# Interface mutations in an antibody Fv designed against a DUF6471 domain

The surface covered by this antibody Fv is a patch of helices and adjoining loops on a DUF6471 domain-containing protein from Pseudomonadota. It mixes nonpolar side chains with polar ones, among them glutamine and glutamate. Everything concluded here about binding comes from computed structures and computed outcomes, with no experimental measurement.

Target sequence: MPTQTEWEMKAANLLKAELKRQGVTYAQLAECIGDKEVNVRNKLSRGKFSAAFFIQSLTAIGASTVHLG

Starting design: VH: EVQLVESGGGVVQPGGSLRLSCVASGFTFSDYSMNWVRQAPGKGLEWVAFVWRDGSNKYYAESVRGRFTISRDDSKNTVFLQMDSLRPEDTAIYYCAKALSLEGVPGPPFQFDHWGQGTLVTVSS VL: QSALTQPASVSGSPGQSITISCTGTSSDVGNLLGVSWYRQHPGEAPKAIIFDVSRRASGISNRFSGSKFGNTASLTISGLQAEDEADYYCAAAVNMKRFLFGGGTKVTVL

A model of the two together, with the target as the first chain:
Amino acid sequence: MPTQTEWEMKAANLLKAELKRQGVTYAQLAECIGDKEVNVRNKLSRGKFSAAFFIQSLTAIGASTVHLG
Amino acid sequence: EVQLVESGGGVVQPGGSLRLSCVASGFTFSDYSMNWVRQAPGKGLEWVAFVWRDGSNKYYAESVRGRFTISRDDSKNTVFLQMDSLRPEDTAIYYCAKALSLEGVPGPPFQFDHWGQGTLVTVSS
Amino acid sequence: QSALTQPASVSGSPGQSITISCTGTSSDVGNLLGVSWYRQHPGEAPKAIIFDVSRRASGISNRFSGSKFGNTASLTISGLQAEDEADYYCAAAVNMKRFLFGGGTKVTVL
């Protein structure tokens, strides 16, 4: 069974991949969603973020769909 | 005091080119994304172009994509709009607009806390 | 690009309250990225009034308030005064790459 950490890293990797595809830095994302860059960096490093943060981030960068695999 | 001063407008024939400038003062220019917004005579506001504060990402309204280029020169506190292949429907006052500052730090780049007075571009034969 | 829908005009008497609507879709006004409002007096540049649905810009009177329900944002001006006569535009982002304005509302003080 995948651990909770493995699931969290999968979520982080999905968002990181989309940021890279769009050419959006953590600083740019933070400004778009009204957060601090350090908070965004920590969330994506650890995979510990809410579904709300995930949806808000994808909306802000214009990603309407994600591929789960 | 934040000030944005546009220049470079004028009268040009269809197919012509113009380069607009917007000189900024009263804030740390390199910390903020910049936008161009236009207003055709008697009409409403239309977003035109956006450049990220480090110049890395640039976005355009579909109506100008491929014809207009936004750029910035932080050493001159200036944002530019190069307008090529101009059409009569590009006739408008062009404003530059500064991305929102929240308590001294950059906020969402799609909200504009200061606007220049605009420069008029007229495209007619 | 679609414009956000605003009434063409709204009028009121001094001292009354008026409300300007701004209707979009779930992909803009309803996408939770926020709505801003700008005022433009005749012959002048736009000036920010409201950010992020309801946050007043610096120096803006508390007579101005903003709200949103579903895909419709609203700007309310209470205690209407002659200087409130202007054009008012809402704006919302689809995302960081695409920004929309409403068609504008002319406010007349009777």
């Amino acid at each position: 069974m995948p651990t909770q950490t493995e699931w969290e890293m999968k979520a982080a990797n999905l968002l990181k991949a989309e940021l890279k595809r769009q050419g959006v830095t953590y600083a740019q994302l933070a400004e778009c969603i009204g957060d601090k860059e350090v908070n965004v960096r920590n969330k994506l490093s650890r995979g510990k973020f809410s579904a709300a943060f995930f949806i808000q981030s994808l909306t802000a960068i214009g990603a309407s769909t994600v591929h789960l695999g | 005091e934040v000030q944005l001063v546009e220049s470079g407008g004028g009268v040009v024939q269809p197919g012509g080119s113009l380069r607009l400038s917007c000189v900024a003062s009263g804030f740390t220019f390199s910390d903020y994304s910049m936008n161009w917004v236009r207003q055709a005579p008697g009409k409403g506001l239309e977003w035109v172009a956006f450049v990220w504060r480090d110049g890395s990402n640039k976005y355009y309204a579909e109506s100008v994509r491929g014809r207009f280029t936004i750029s910035r020169d932080d050493s001159k506190n200036t944002v530019f709009l190069q307008m090529d292949s101009l059409r009569p429907e590009d006739t408008a006052i062009y404003y530059c607009a500064k991305a929102l500052s929240l308590e001294g730090v950059p906020g969402p780049p799609f909200q504009f806390d200061h606007w220049g007075q605009g420069t008029l571009v007229t495209v007619s034969s | 690009q679609s414009a956000l829908t605003q009434p063409a005009s709204v009028s009121g008497s001094p001292g009354q309250s008026i409300t300007i609507s701004c209707t979009g879709t779930s992909s803009d006004v309803g996408n939770l990225l926020g709505v801003s409002w700008y005022r433009q007096h005749p012959g002048e540049a736009p000036k920010a009034i409201i950010f992020d649905v309801s946050r007043r810009a610096s120096g803006i009177s508390n007579r101005f308030s903003g709200s949103k329900f579903g895909n419709t944002a609203s700007l309310t001006i209470s205690g209407l005064q002659a200087e409130d006569e202007a054009d008012y535009y809402c704006a919302a982002a689809v995302n960081m790459k695409r920004f929309l304005f409403g068609g504008g509302t002319k406010v007349t003080v009777l």

Numbering runs sequentially along each chain. Antibody residues are marked VH or VL, and unmarked residues belong to the target. At the start, CDR-H2 and CDR-H3 lie over the helix bearing Gln28, Glu31 and Cys32, while CDR-L1 and CDR-L3 cover Thr59 to Gly62 and reach Gln22 and Val24.

## 1. VH R53Q/G107T/P108Q

VH Arg53 rests against Glu31 and forms a salt bridge with it. VH Gly107 and VH Pro108 graze the same glutamate, the proline also brushing Cys32. The triple mutation is predicted to weaken binding greatly and is dropped. No reliable bound structure emerges. Loss of the charge pair is a plausible cause, although replacing glycine and proline could also reshape CDR-H3.

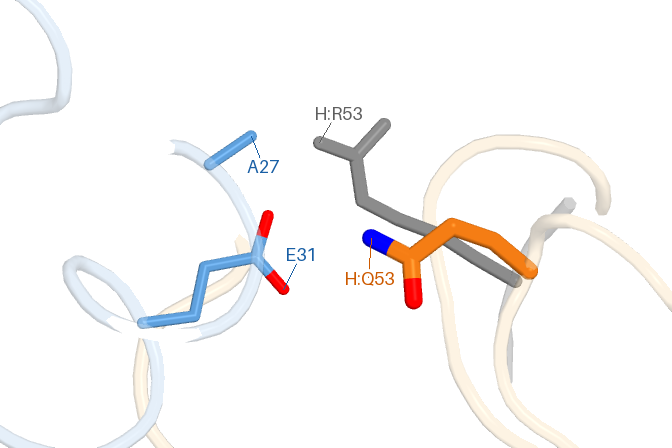
VH R53Q near target Ala27 and Glu31, overlaid on the earlier design's pose, with the old side chain in gray, the new one in orange and target residues in blue. Dashes in these pictures mark polar contacts in a single prediction; the discussion ignores those that don't recur across predictions.

## 2. VH R53M

Here only VH Arg53, the partner of Glu31, is replaced. Computed binding goes down sharply, and the starting design stays. The mutant cannot be placed on the target with confidence. Methionine is long and flexible but neutral, which suggests that nonpolar contact cannot substitute for the positive charge.

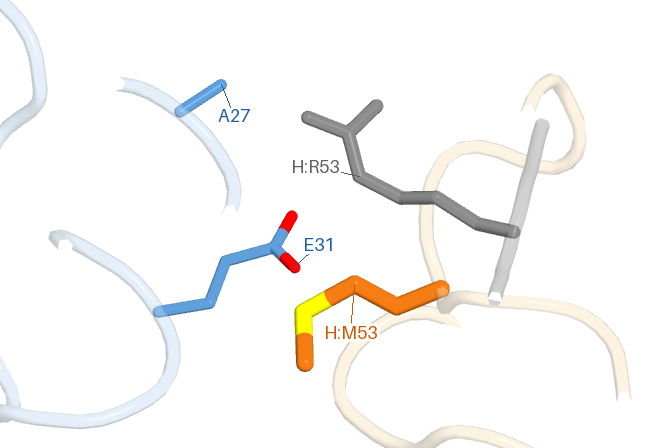
VH R53M with target Ala27 and Glu31.

## 3. VH R53K

Lysine now replaces the arginine opposite Glu31. Predicted affinity is essentially unchanged, and arginine is retained. VH Lys53 reproduces both the packing and the salt bridge. Set beside methionine, this implies that the charge matters more than the particular group carrying it.

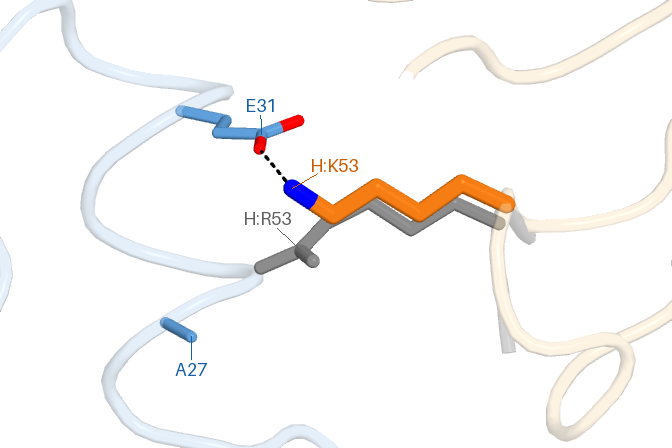
VH R53K with target Ala27 and Glu31.

## 4. VH W52T and VL N95L/M96I

VH Trp52 lies across Gln28, Glu31 and Cys32, and VL Asn95 meets Gly62. VL Met96 sits among Val24, Cys32, Ala60 and Ile61, with a main-chain hydrogen bond to Ala60. The mutant comes out far behind the starting design in the prediction and is set aside. Its position on the target is uncertain. Shorter, β-branched side chains probably cannot span the surfaces reached by tryptophan and methionine, but no single mutation can be blamed.

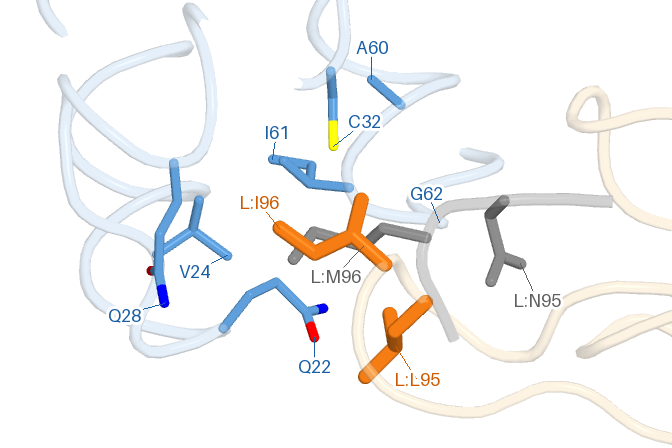
VL N95L/M96I among target residues including Val24, Cys32, Ala60, Ile61 and Gly62.

## 5. VH P109F

VH Pro109, in CDR-H3, rests against Cys32. Phenylalanine here is predicted to strengthen binding, making this mutant the best design so far.

The ring contacts Glu31 as well as Cys32, and neighbouring contacts shift. VH Pro106 moves from Glu31 to Ile33, and VH Glu103 meets Lys36 in a salt bridge. VH Phe110 leaves Cys32, while VH Arg53 loses its packing against Glu31 but keeps the charge pair. The gain may come from the broader aromatic face, from releasing proline's constraint on the loop, or from both.

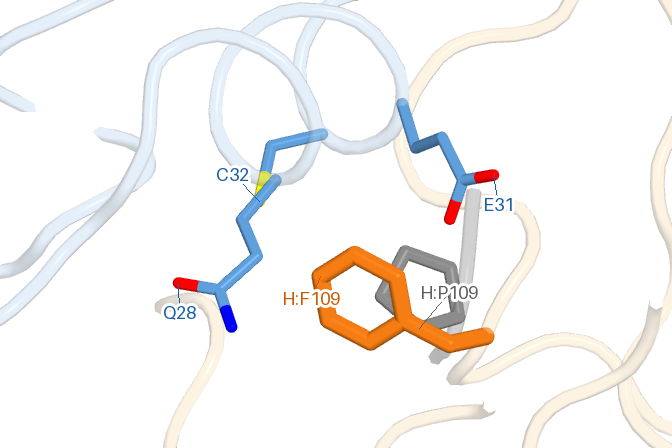
VH P109F with target Gln28, Glu31 and Cys32.

## 6. VH S56L/V105P and VL N95Y

VH Ser56 hydrogen-bonds to Gln28, VH Val105 skims Glu31 and Gly34, and VL Asn95 lies against Gly62. Predicted affinity falls steeply relative to the best design so far, and none of these mutations is kept. With no dependable model of the complex, the reasons are conjectural: leucine cannot make serine's hydrogen bond, proline restricts the loop, and tyrosine may crowd the target backbone.

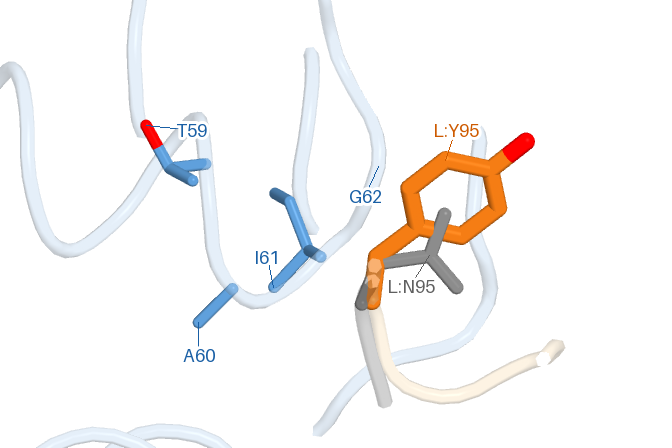
VL N95Y, overlaid on the earlier design's pose, with target Thr59, Ala60, Ile61 and Gly62.

## 7. VH N57G/F109N and VL L33Y

VH Asn57 hydrogen-bonds to Gln28 and the backbone of Gly23. VH Phe109 covers Glu31 and Cys32, and VL Leu33 contacts Thr59 and Ala60. This mutant is predicted to bind much more weakly and is discarded. It settles into no clear binding arrangement, perhaps because hydrogen bonding and nonpolar packing are disturbed in separate loops at once.

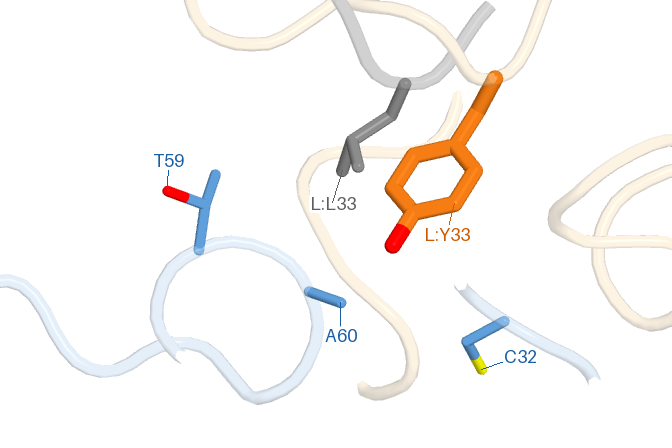
VL L33Y with target Cys32, Thr59 and Ala60.

## 8. VH S56H/N57D/F109M

VH Ser56 and VH Asn57 both hydrogen-bond to Gln28, the latter also to Gly23, while VH Phe109 lies over Glu31 and Cys32. Computed binding goes down, so the VH P109F design stands.

VH His56 makes no lasting contact, and VH Asp57 keeps Gln28 but loses Gly23. VH Met109 touches the same residues as phenylalanine. The lost hydrogen bonds may account for the decline, though a poorer fit of the flexible methionine cannot be excluded.

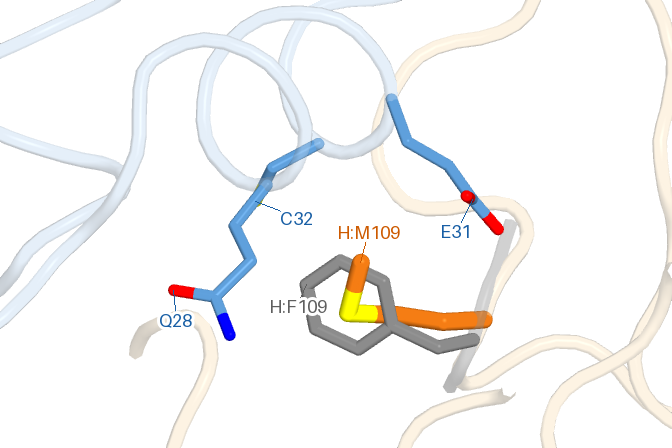
VH F109M with target Gln28, Glu31 and Cys32.

## 9. VH L100I/G107M/P108G

In the best design so far, VH Leu100 has no consistent target contact, VH Gly107 forms main-chain hydrogen bonds with Glu31 and Cys32, and VH Pro108 leans on Glu31. Predicted affinity rises substantially, and all three mutations are carried forward.

VH Met107 preserves the backbone bonds and adds side-chain packing against Cys32. VH Gly108 only grazes Glu31, VH Ile100 stays out of the interface, and VH Glu103 loses its contact and salt bridge with Lys36. Methionine plausibly buries more nonpolar surface while the adjacent glycine lets the loop accommodate it, but their contributions are not separated.

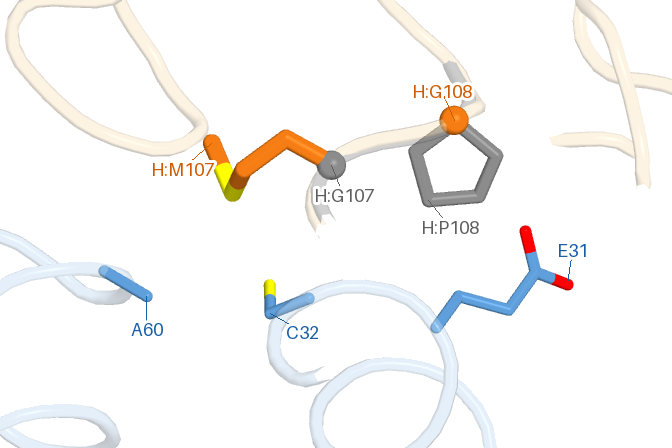
VH G107M/P108G with target Glu31, Cys32 and Ala60.

## 10. VL K97R

VL Lys97 donates a hydrogen bond to Gln22. With arginine, computed binding holds level, and the mutation is not adopted. VL Arg97 keeps the bond to Gln22 and also reaches the backbone of Ile61. An added hydrogen bond need not bring a net gain, possibly because both partners must give up bonds to water.

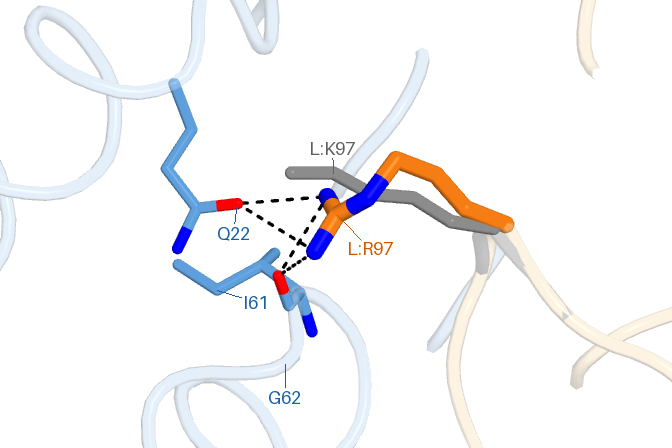
VL K97R with target Gln22, Ile61 and Gly62.

## 11. VH R53K/V105A and VL L33F

VH Arg53 lies against Glu31 and pairs with its charge, VH Val105 brushes Glu31 and Gly34, and VL Leu33 rests on Thr59 and Ala60. The mutant comes out about even in the prediction, leaving the best design so far in place.

VH Lys53 retains the salt bridge without the packing, and VH Ala105 remains peripheral. VL Phe33 extends to Gln56, while VH Met107 and VL Asn95 gain contact with Ala60. These additions either contribute little or are offset by small losses.

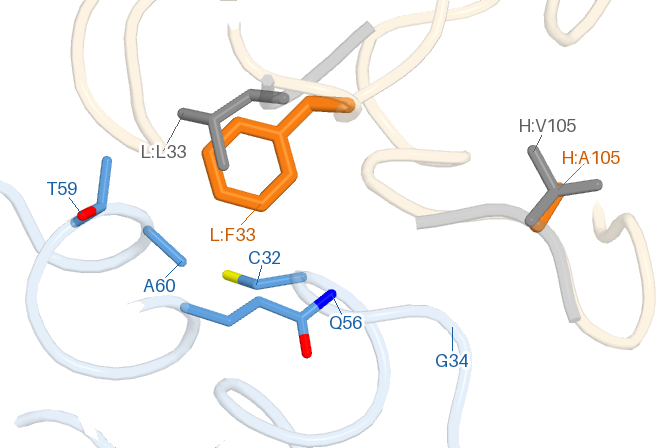
VL L33F and VH V105A with target Cys32, Gly34, Gln56, Thr59 and Ala60.

## 12. VH F110H

VH Phe110 no longer makes a persistent contact with the target. Its replacement by histidine is predicted to weaken binding, and phenylalanine stays. Histidine makes no such contact either, so the interface does not explain the result. The phenyl ring may support CDR-H3 from within the antibody.

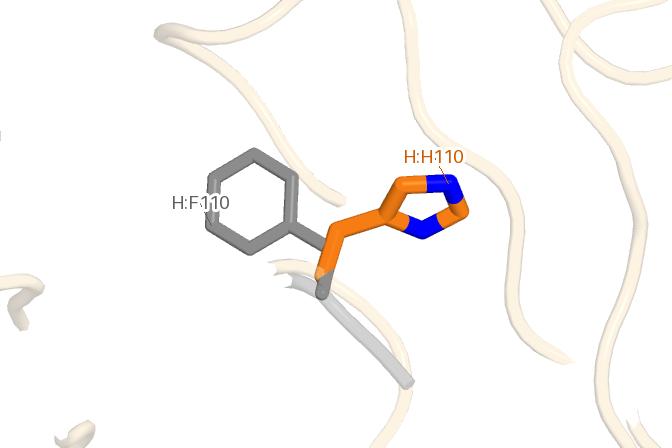
VH F110H, with no target residue near enough to be drawn.

## 13. VH V105A/P106L and VL L33I

VH Val105 lightly touches Glu31 and Gly34, VH Pro106 sits against Ile33, and VL Leu33 covers Thr59 and Ala60. The mutant is predicted to bind more weakly and is not kept.

VH Ala105 and VH Leu106 keep their predecessors' contacts, but VL Ile33 disengages from the target. New contacts of VH Trp52 with Ala27 and VH Met107 with Ala60 do not compensate. Since VH V105A appears tolerated in mutant 11, the likelier causes are lost VL packing or the loss of proline's rigidity.

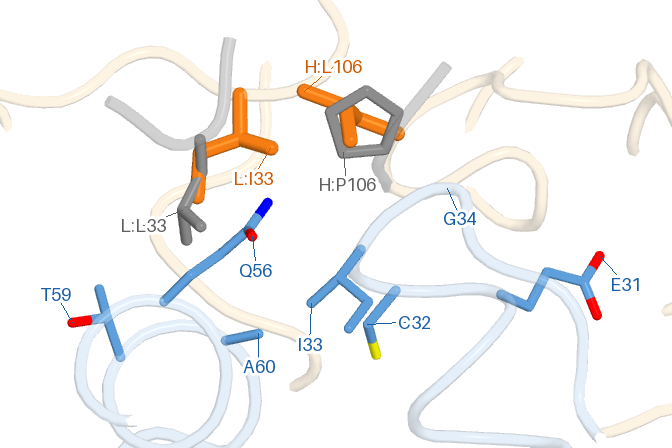
VH P106L and VL L33I with target residues including Ile33, Thr59 and Ala60.

## 14. VH N57D and VL K97R/F99L

VH Asn57 hydrogen-bonds to Gly23 and Gln28, and VL Lys97 to Gln22, whereas VL Phe99 has no regular partner on the target. The mutant comes out ahead in the prediction and becomes the best design so far.

VH Asp57 keeps only the bond to Gln28. VL Arg97 bonds to the Gln22 side chain and the backbones of Gln22 and Ile61, while VL Leu99 stays off the interface. VL K97R alone makes little difference, and VH N57D also occurs in the unfavourable mutant 8. The gain may therefore depend on the combination, or on an indirect effect of VL F99L on CDR-L3.

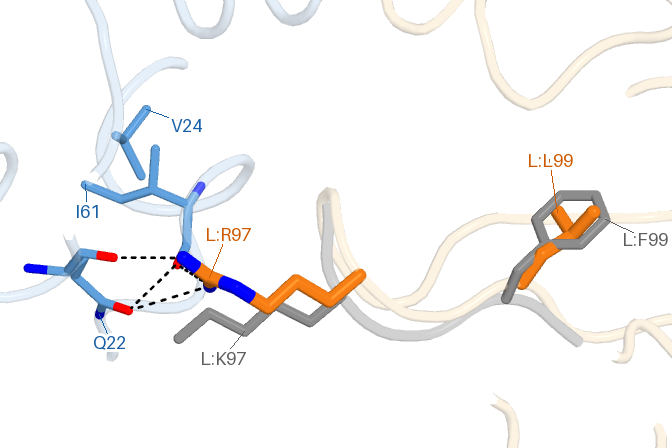
VL K97R/F99L with target Gln22, Val24 and Ile61.

## 15. VL L33F/N95S/R97Y

VL Leu33 contacts Thr59 and Ala60, VL Asn95 meets Gly62, and VL Arg97 links Gln22 and Ile61. Predicted affinity falls, and mutant 14 is retained.

VL Phe33 again reaches Gln56, and VH Met107 reaches Ala60, but VL Ser95 only skims the surface. VL Tyr97 bonds to Gln22 and lies against Ile61 without arginine's backbone bonds. Packing is also lost between VL Asn31 and Thr59 and between VL Met96 and Ala60. Because VL L33F appears tolerated in mutant 11, the CDR-L3 mutations are the more probable cause.

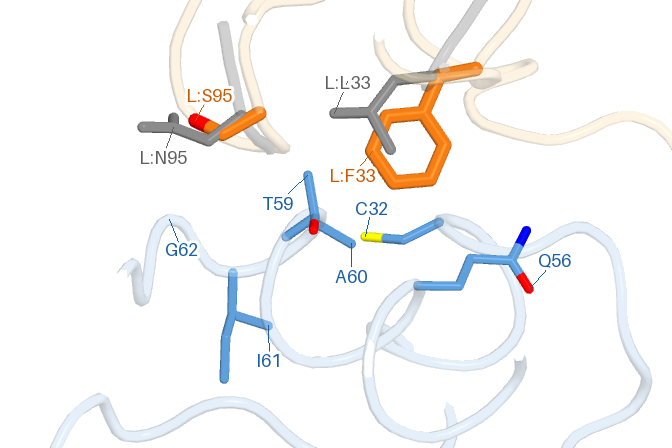
VL L33F/N95S with target residues including Gln56, Thr59, Ala60 and Gly62.

## 16. VH W52T/M107E and VL L33S

VH Trp52 covers Gln28 and Glu31. VH Met107 lies against Cys32 and bonds to the backbone there and at Glu31, while VL Leu33 rests on Thr59 and Ala60. Computed binding goes down by a wide margin, and the mutations are rejected. No trustworthy complex is obtained. All three remove nonpolar bulk, and the new glutamate may also be repelled by Glu31.

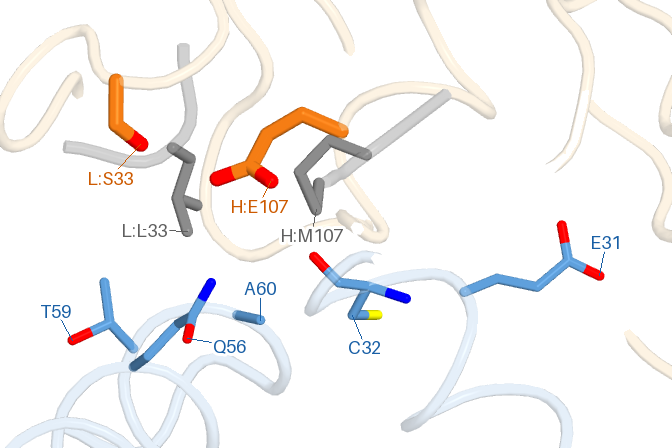
VH M107E and VL L33S, overlaid on the earlier design's pose, with target Glu31, Cys32, Gln56, Thr59 and Ala60.

## The final design and the preferences of the target

The best design overall is mutant 14, which carries VH N57D/L100I/G107M/P108G/P109F and VL K97R/F99L. Its interface is modelled with confidence, and it is predicted to bind far more tightly than the starting design.

Final design: VH: EVQLVESGGGVVQPGGSLRLSCVASGFTFSDYSMNWVRQAPGKGLEWVAFVWRDGSDKYYAESVRGRFTISRDDSKNTVFLQMDSLRPEDTAIYYCAKAISLEGVPMGFFQFDHWGQGTLVTVSS VL: QSALTQPASVSGSPGQSITISCTGTSSDVGNLLGVSWYRQHPGEAPKAIIFDVSRRASGISNRFSGSKFGNTASLTISGLQAEDEADYYCAAAVNMRRLLFGGGTKVTVL

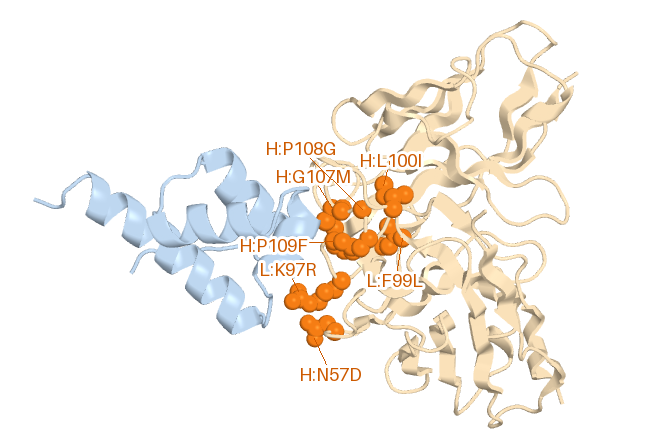
The final complex, with the target in pale blue, the antibody in pale orange and side chains that differ from the start as orange spheres.

The predictions favour generous nonpolar cover around Cys32, supplied by VH Phe109, VH Met107 and VL Met96, together with main-chain hydrogen bonds to Glu31, Cys32 and Ala60. Opposite Glu31 they favour a positive charge at VH position 53, either arginine or lysine. Single mutations support the choices at VH positions 53 and 109, whereas most other preferences are inferred from combinations.

Around this centre, the favoured design has a large aromatic residue at VH position 52, small hydrogen-bonding side chains at VH positions 56 and 57 for Gln28, and VH Pro106 against Ile33. Leucine or phenylalanine at VL position 33 covers Thr59 and Ala60, VL Asn95 meets Gly62, and a long hydrogen-bond donor at VL position 97 reaches Gln22.

The predictions argue against neutralising VH position 53, against small or polar replacements for the main nonpolar contacts, and against treating a residue such as VH Phe110 as dispensable merely because it lies outside the interface.